Researcher: A tryptophan on one helix stands out at this site on a bacterial glutaredoxin, which is paired here with a nanobody.

The target: MASVIIYTTNSCPYCKAAKNLLHSKGIPYQEINVEEDQTKRKWLTQVTGQRTVPQIFINDKSIGGFQELSELDQEGKLDGMLV

The starting binder: QVQLVESGGGLVQPGGRLRLSCAASGFTSSILAMQWYRQSPGTERELVAAIYSLTGKTDYGDSVKGRFTISRDNAKTTVYLEMNSLKPEDTATYYCSAGTLYGPYWGRGTQVTVSS

The predicted pose of the binder on its target:
Amino acid sequence: MASVIIYTTNSCPYCKAAKNLLHSKGIPYQEINVEEDQTKRKWLTQVTGQRTVPQIFINDKSIGGFQELSELDQEGKLDGMLV
Amino acid sequence: QVQLVESGGGLVQPGGRLRLSCAASGFTSSILAMQWYRQSPGTERELVAAIYSLTGKTDYGDSVKGRFTISRDNAKTTVYLEMNSLKPEDTATYYCSAGTLYGPYWGRGTQVTVSS
Repeated sequence: MASVIIYTTNSCPYCKAAKNLLHSKGIPYQEINVEEDQTKRKWLTQVTGQRTVPQIFINDKSIGGFQELSELDQEGKLDGMLV
Repeated sequence: QVQLVESGGGLVQPGGRLRLSCAASGFTSSILAMQWYRQSPGTERELVAAIYSLTGKTDYGDSVKGRFTISRDNAKTTVYLEMNSLKPEDTATYYCSAGTLYGPYWGRGTQVTVSS
């Protein structure tokens, strides 16, 4: 079973956009809010090279943020990653 | 089981070069980054180089920039560290690390000694 994890903060427009995209596609996901978790934010930056949210993982692979999620969806590749 | 196996360490003269390798196997989680760290006695472990799976981007510690190059093979299971223009201050145990969502994994380390 595929897993989708999205790391977010509170006032994050791209996080909201990413969640809306996943909802519109019927894709279940786990949201982990890291607003007050600097240790986790630092760890995410260490392993992805990216400081920003959202950070989205499908089957434990980083796919990046909202732009990358949107591109996968527009190219028809997102459903194939969820199997 | 998860394994990270370093090789290529040794004794080299100042100005010399070495190539370190790290082979990763047994991972059930995706490897997000492969990294090289080093530690000399009495110091903290420091980042030497990183390569990120998503972008292929590389990062280097300030003291090795321009002298060291991190790379990976096409299968993305082996990472390399090309070390050029080696200096006595590069003497350290070099550790391979693989970063996953669930934390870092470490190899046993390989010794690099730069001495006349």

Modeller: That is Trp43, numbering each chain sequentially rather than by an antibody scheme. All structures and binding changes here come from computation, not measurement.

Researcher: How does the variant with serine 30 to leucine and threonine 55 to serine compare with the starting baseline?

Modeller: It falls short in predicted affinity. Binder Ser30, in CDR1, rests against target Lys61, while Thr55, in CDR2, grazes target Gln50. The variant cannot be placed reliably, and either mutation could be responsible.

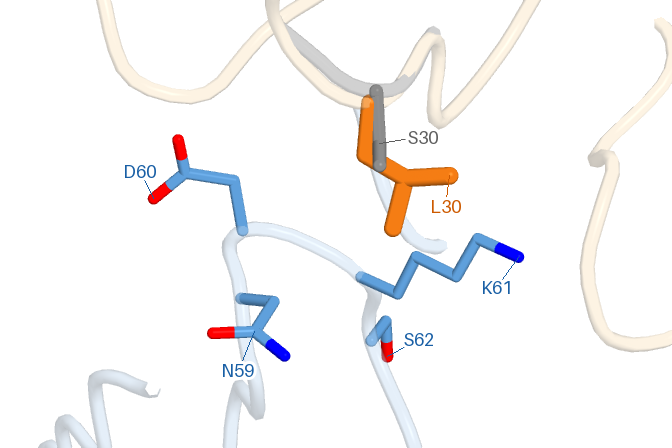
Serine 30 to leucine, overlaid on the earlier pose, with the old side chain gray, the new orange, and target Asp60 and Lys61 among those in blue. Each close-up shows one of several predicted models, with close polar atoms joined by dashes; the description keeps to bonds found in a majority of the models.

Researcher: What happens with threonine 100 to alanine, in CDR3?

Modeller: Predicted affinity falls. Thr100 has a backbone hydrogen bond with target Trp43, and the alanine variant's position is uncertain. Alanine keeps that backbone, so threonine's branched side chain may help shape the loop.

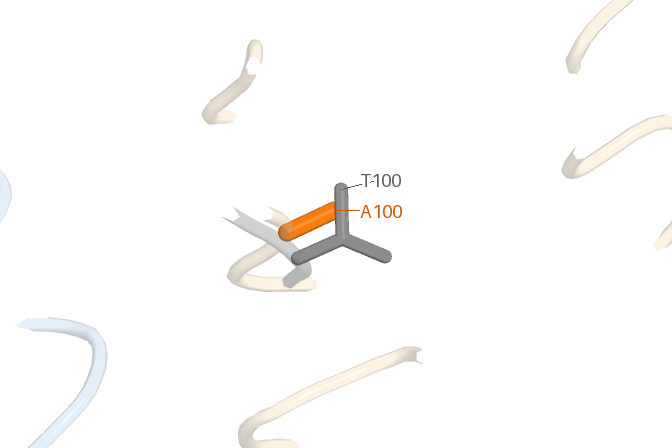
Threonine 100 to alanine, with no target residue near enough to draw.

Researcher: Is serine 30 to aspartate with glycine 103 to glutamate a downgrade?

Modeller: Yes, a predicted downgrade. Ser30 meets target Lys61, and Gly103, in CDR3, brushes target Trp43. With both acids, no dependable arrangement emerges.

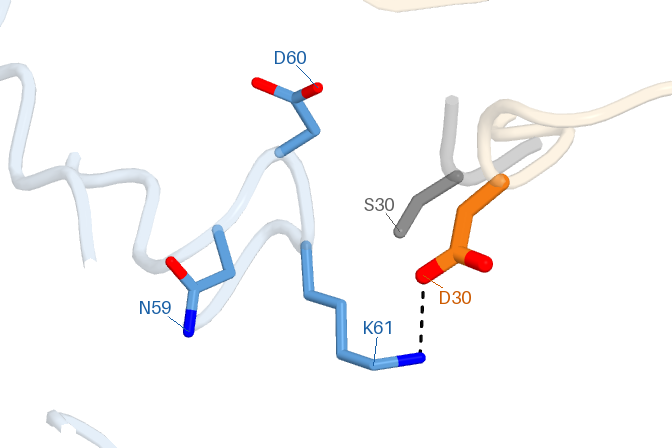
Serine 30 to aspartate beside target Asn59, Asp60 and Lys61.

Researcher: Is glycine 103 to glutamate alone a stronger binder?

Modeller: Yes, it is predicted stronger and becomes the baseline. Glu103 still only brushes target Trp43, but binder Leu101 gains a backbone hydrogen bond with that tryptophan, perhaps because replacing flexible glycine steadies CDR3. This implicates Asp30 in the previous setback, possibly through repulsion from target Asp60.

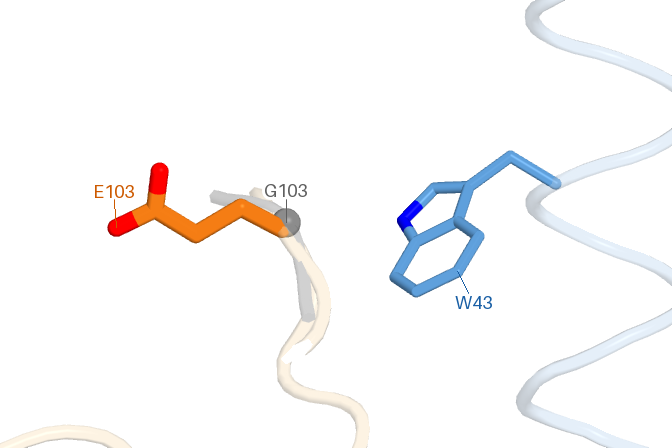
Glycine 103 to glutamate near target Trp43.

Researcher: How does serine 29 to glutamate with leucine 54 to proline compare?

Modeller: It falls far short in the prediction. Binder Ser29 skims target Asp60, and Leu54, in CDR2, lies against target Ser62 and Ile63. The variant has no trustworthy placement. Charge repulsion or a distorted loop could explain it.

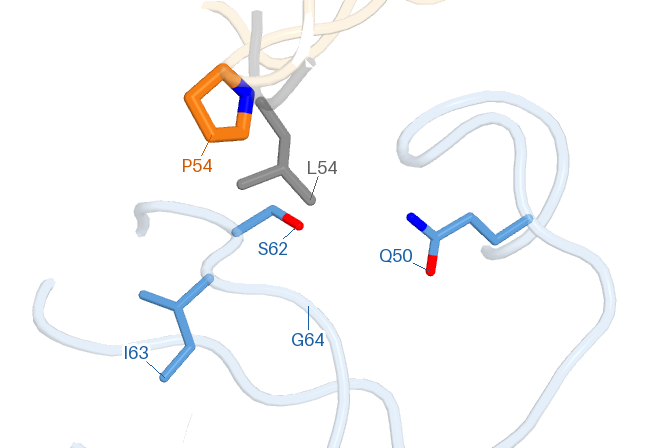
Leucine 54 to proline near target Ser62, Ile63 and Gly64.

Researcher: What does tyrosine 102 to arginine do?

Modeller: Predicted affinity drops sharply. Tyr102, in CDR3, both leans on target Asp60 and hydrogen-bonds to it. Arginine could in principle pair with that acid, yet no credible complex results, suggesting that opposite charge cannot replace the ring's fit.

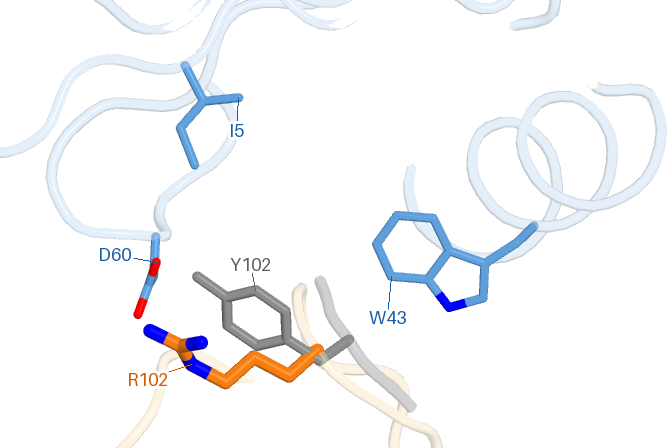
Tyrosine 102 to arginine among target Ile5, Trp43 and Asp60.

Researcher: Is leucine 54 to proline by itself a downgrade?

Modeller: Yes, a large predicted one, so it needs no help from Glu29. Leucine's contacts with target Ser62 and Ile63 give way to an uncertain arrangement. Proline is short and restricts the backbone, which probably suits this loop poorly.

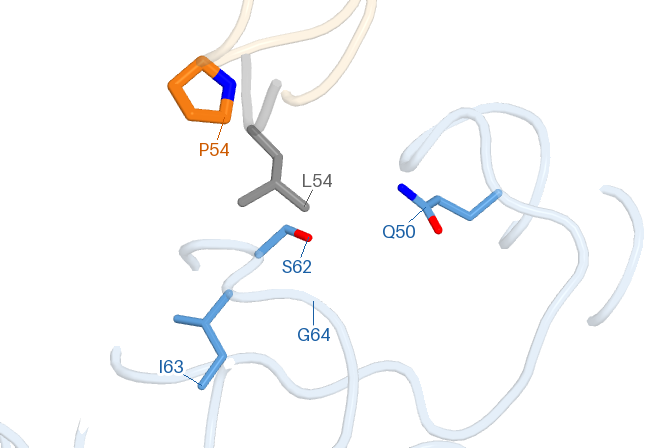
The lone leucine 54 to proline mutation beside target Ser62 and Ile63.

Researcher: Does tyrosine 102 to isoleucine bind more strongly?

Modeller: No, it is predicted much weaker, and its position is unresolved. Isoleucine has no hydroxyl to offer target Asp60, so hydrophobic bulk alone seems insufficient.

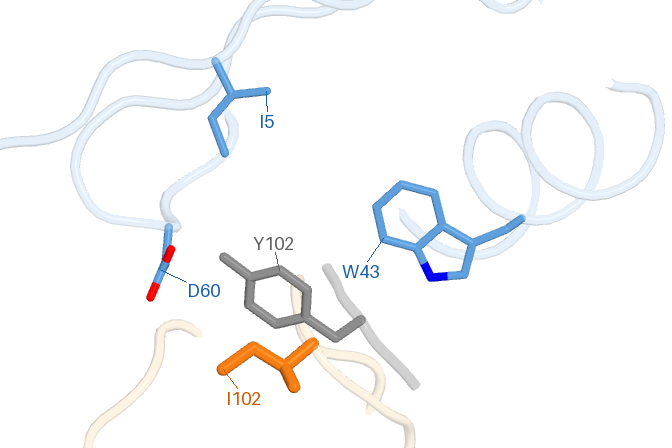
Tyrosine 102 to isoleucine near target Trp43 and Asp60.

Researcher: How does threonine 100 to leucine with proline 104 to tryptophan fare?

Modeller: It trails the baseline in predicted affinity. Leu100 only grazes target Trp43 and Val47. Trp104 keeps proline's contact with Trp43 and adds Gln46 and Val47. However, binder Leu101 leaves target Tyr7 while gaining Asp60, and two hydrogen bonds disappear: binder Tyr37 to target Gln46, and binder Tyr102 to target Asp60. The added bulk may displace useful contacts, though neither mutation is isolated.

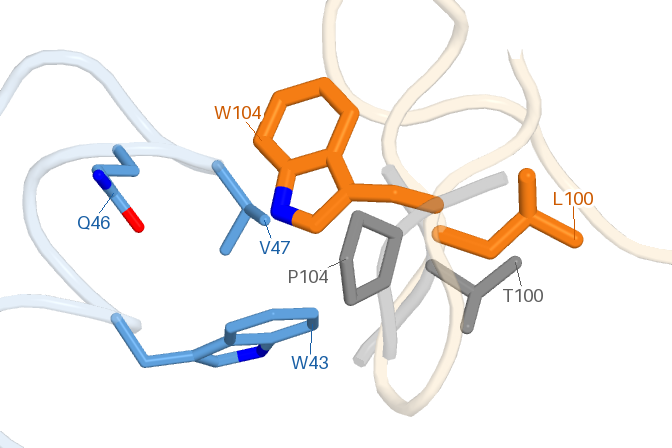
Proline 104 to tryptophan and threonine 100 to leucine beside target Trp43, Gln46 and Val47.

Researcher: What happens with serine 30 to tyrosine?

Modeller: Predicted affinity rises substantially, and this is the new baseline. Tyr30 meets target Lys61 as serine did, and binder Leu101 gains contact with target Asp60. A flat ring may cover lysine's long hydrocarbon stem better, although the contacts hardly explain so large a gain.

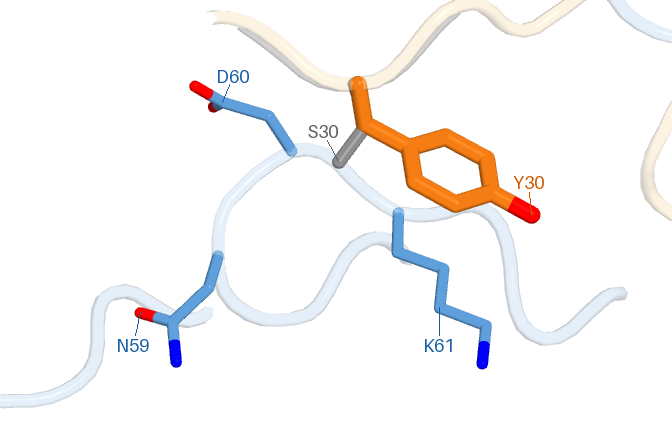
Serine 30 to tyrosine beside target Asn59, Asp60 and Lys61.

Researcher: Is tyrosine 52 to arginine a step down?

Modeller: Yes, a steep one in the prediction. Tyr52, in CDR2, covers target Val47, Thr48 and Gly49, where a helix runs into a loop. The arginine variant cannot be positioned with confidence. This uncharged patch probably prefers a ring to a flexible, charged chain.

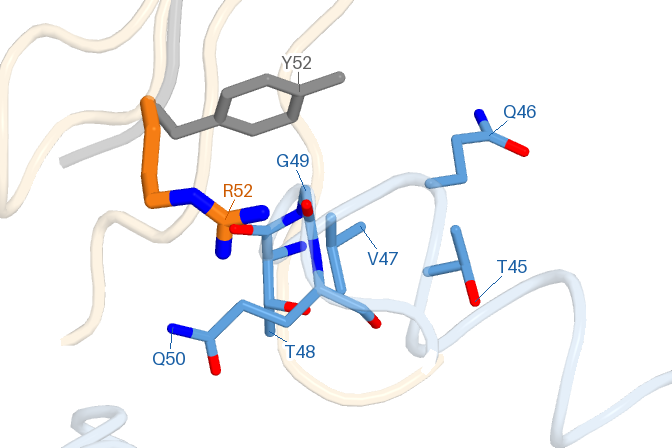
Tyrosine 52 to arginine, overlaid on the earlier pose, near target Val47, Thr48 and Gly49.

Researcher: Is tyrosine 52 to glutamate any stronger than the baseline?

Modeller: No, it is predicted far weaker, again without a reliable placement. Both charges fare badly, which points to the lost ring or the cost of burying charge.

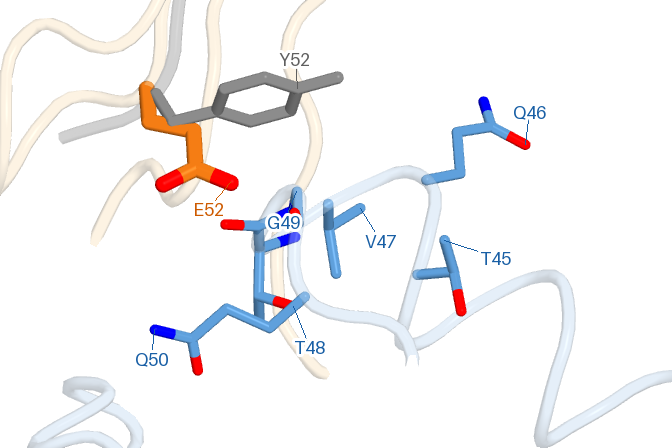
Tyrosine 52 to glutamate, overlaid on the earlier pose, near target Val47, Thr48 and Gly49.

Researcher: And how does tyrosine 52 to asparagine compare?

Modeller: It falls short in predicted affinity. The binder shifts, and Asn52 hydrogen-bonds to the backbone and side chain of target Ser62. Binder Ala33 moves from target Val47 to Thr48, and binder Gln35 and Ala50 reach target Gly49. Binder Leu54 loses Ser62, and Tyr37 loses its bond to Gln46. The new bonds apparently cannot repay the ring's loss.

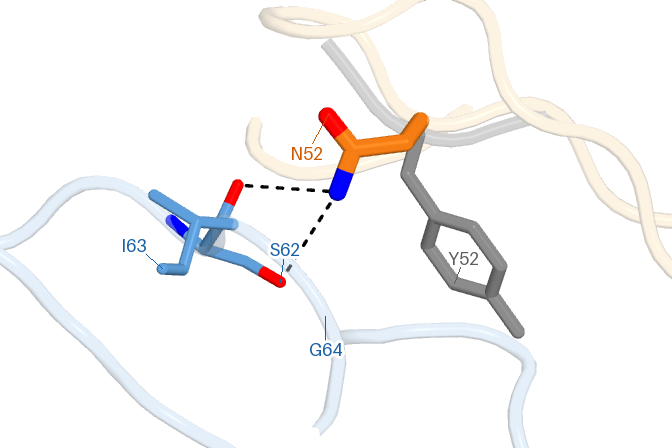
Tyrosine 52 to asparagine near target Ser62, Ile63 and Gly64, with the old binder overlaid on the new pose.

Researcher: What does leucine 101 to methionine do?

Modeller: Predicted affinity falls steeply. Leu101 nestles against target Tyr7, Phe57 and Asp60, with its backbone bond to Trp43. Methionine leaves the arrangement in doubt. It is also hydrophobic, so leucine's branched shape probably matters against these aromatic rings.

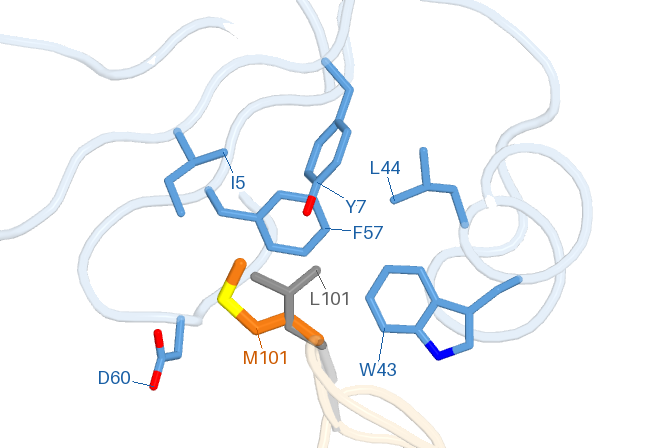
Leucine 101 to methionine among target Tyr7, Trp43, Phe57 and Asp60.

Researcher: Is tyrosine 102 to threonine a downgrade?

Modeller: Yes, as modelled. Thr102 gives up target Asp60 and merely brushes Trp43, although binder Thr100 picks up a backbone hydrogen bond with Trp43. Threonine has a hydroxyl but seemingly lacks tyrosine's reach.

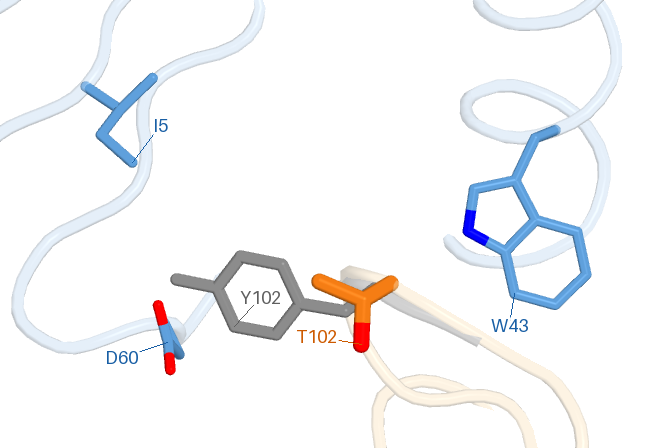
Tyrosine 102 to threonine near target Trp43 and Asp60.

Researcher: Is alanine 33 to valine with leucine 54 to arginine a stronger binder?

Modeller: Yes, it is predicted stronger, and both mutations are kept. Val33, in CDR1, retains alanine's contact with target Val47, perhaps more snugly. Arg54 keeps target Ser62 and Ile63 and extends to Gly64. Binder Tyr30 gains target Asp60 as Leu101 loses it, and binder Gln35 loses its hydrogen bond to the target's Gln46 backbone. Neither mutation can be credited separately.

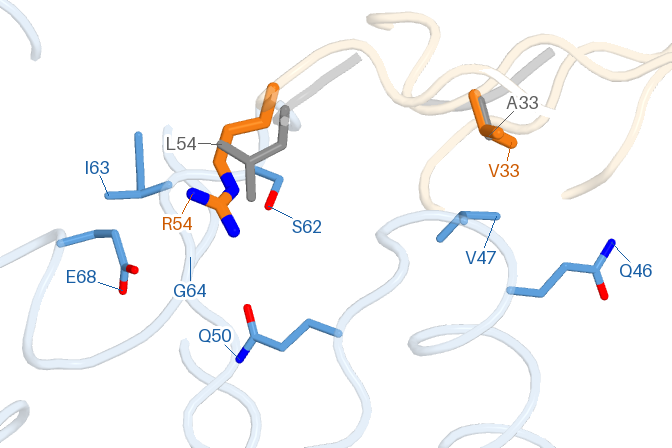
Leucine 54 to arginine and alanine 33 to valine near target Val47, Ser62, Ile63 and Gly64.

Researcher: Which design is best overall?

Modeller: That last variant, carrying Tyr30, Val33, Arg54 and Glu103. It is predicted to bind far better than the start, with a confidently modelled interface.

Its sequence: QVQLVESGGGLVQPGGRLRLSCAASGFTSYILVMQWYRQSPGTERELVAAIYSRTGKTDYGDSVKGRFTISRDNAKTTVYLEMNSLKPEDTATYYCSAGTLYEPYWGRGTQVTVSS

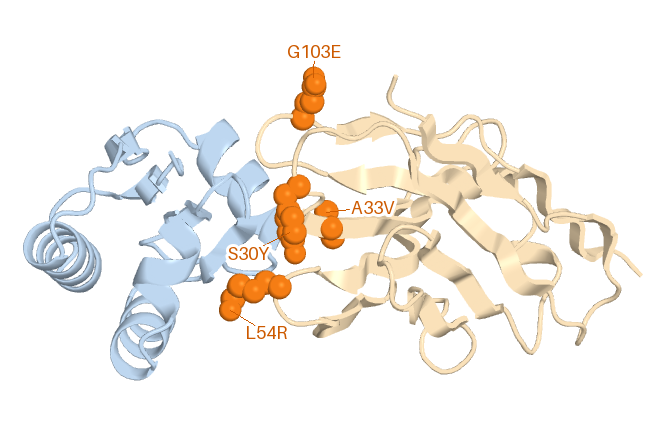
The final complex, target pale blue and binder pale orange, with side chains that differ from the start as orange spheres.

Researcher: What does this target want from a binder?

Modeller: The predictions favor three tyrosines: Tyr30 against target Lys61, Tyr52 over target Val47 through Gly49, and Tyr102 hydrogen-bonded to target Asp60. They favor branched Leu101 against target Tyr7 and Phe57, with binder Leu32 and Val33 covering target Val47. Target Trp43 is best met by backbone bonds from Thr100 and Leu101, with Pro104 alongside and glutamate rather than glycine at 103. Position 54 accommodates leucine or, together with Val33, arginine.

They disfavor proline at binder position 54, aspartate at 30, alanine at 100, methionine at 101, enlarging 100 and 104 together, and trading the rings at 52 or 102 for charged or smaller side chains.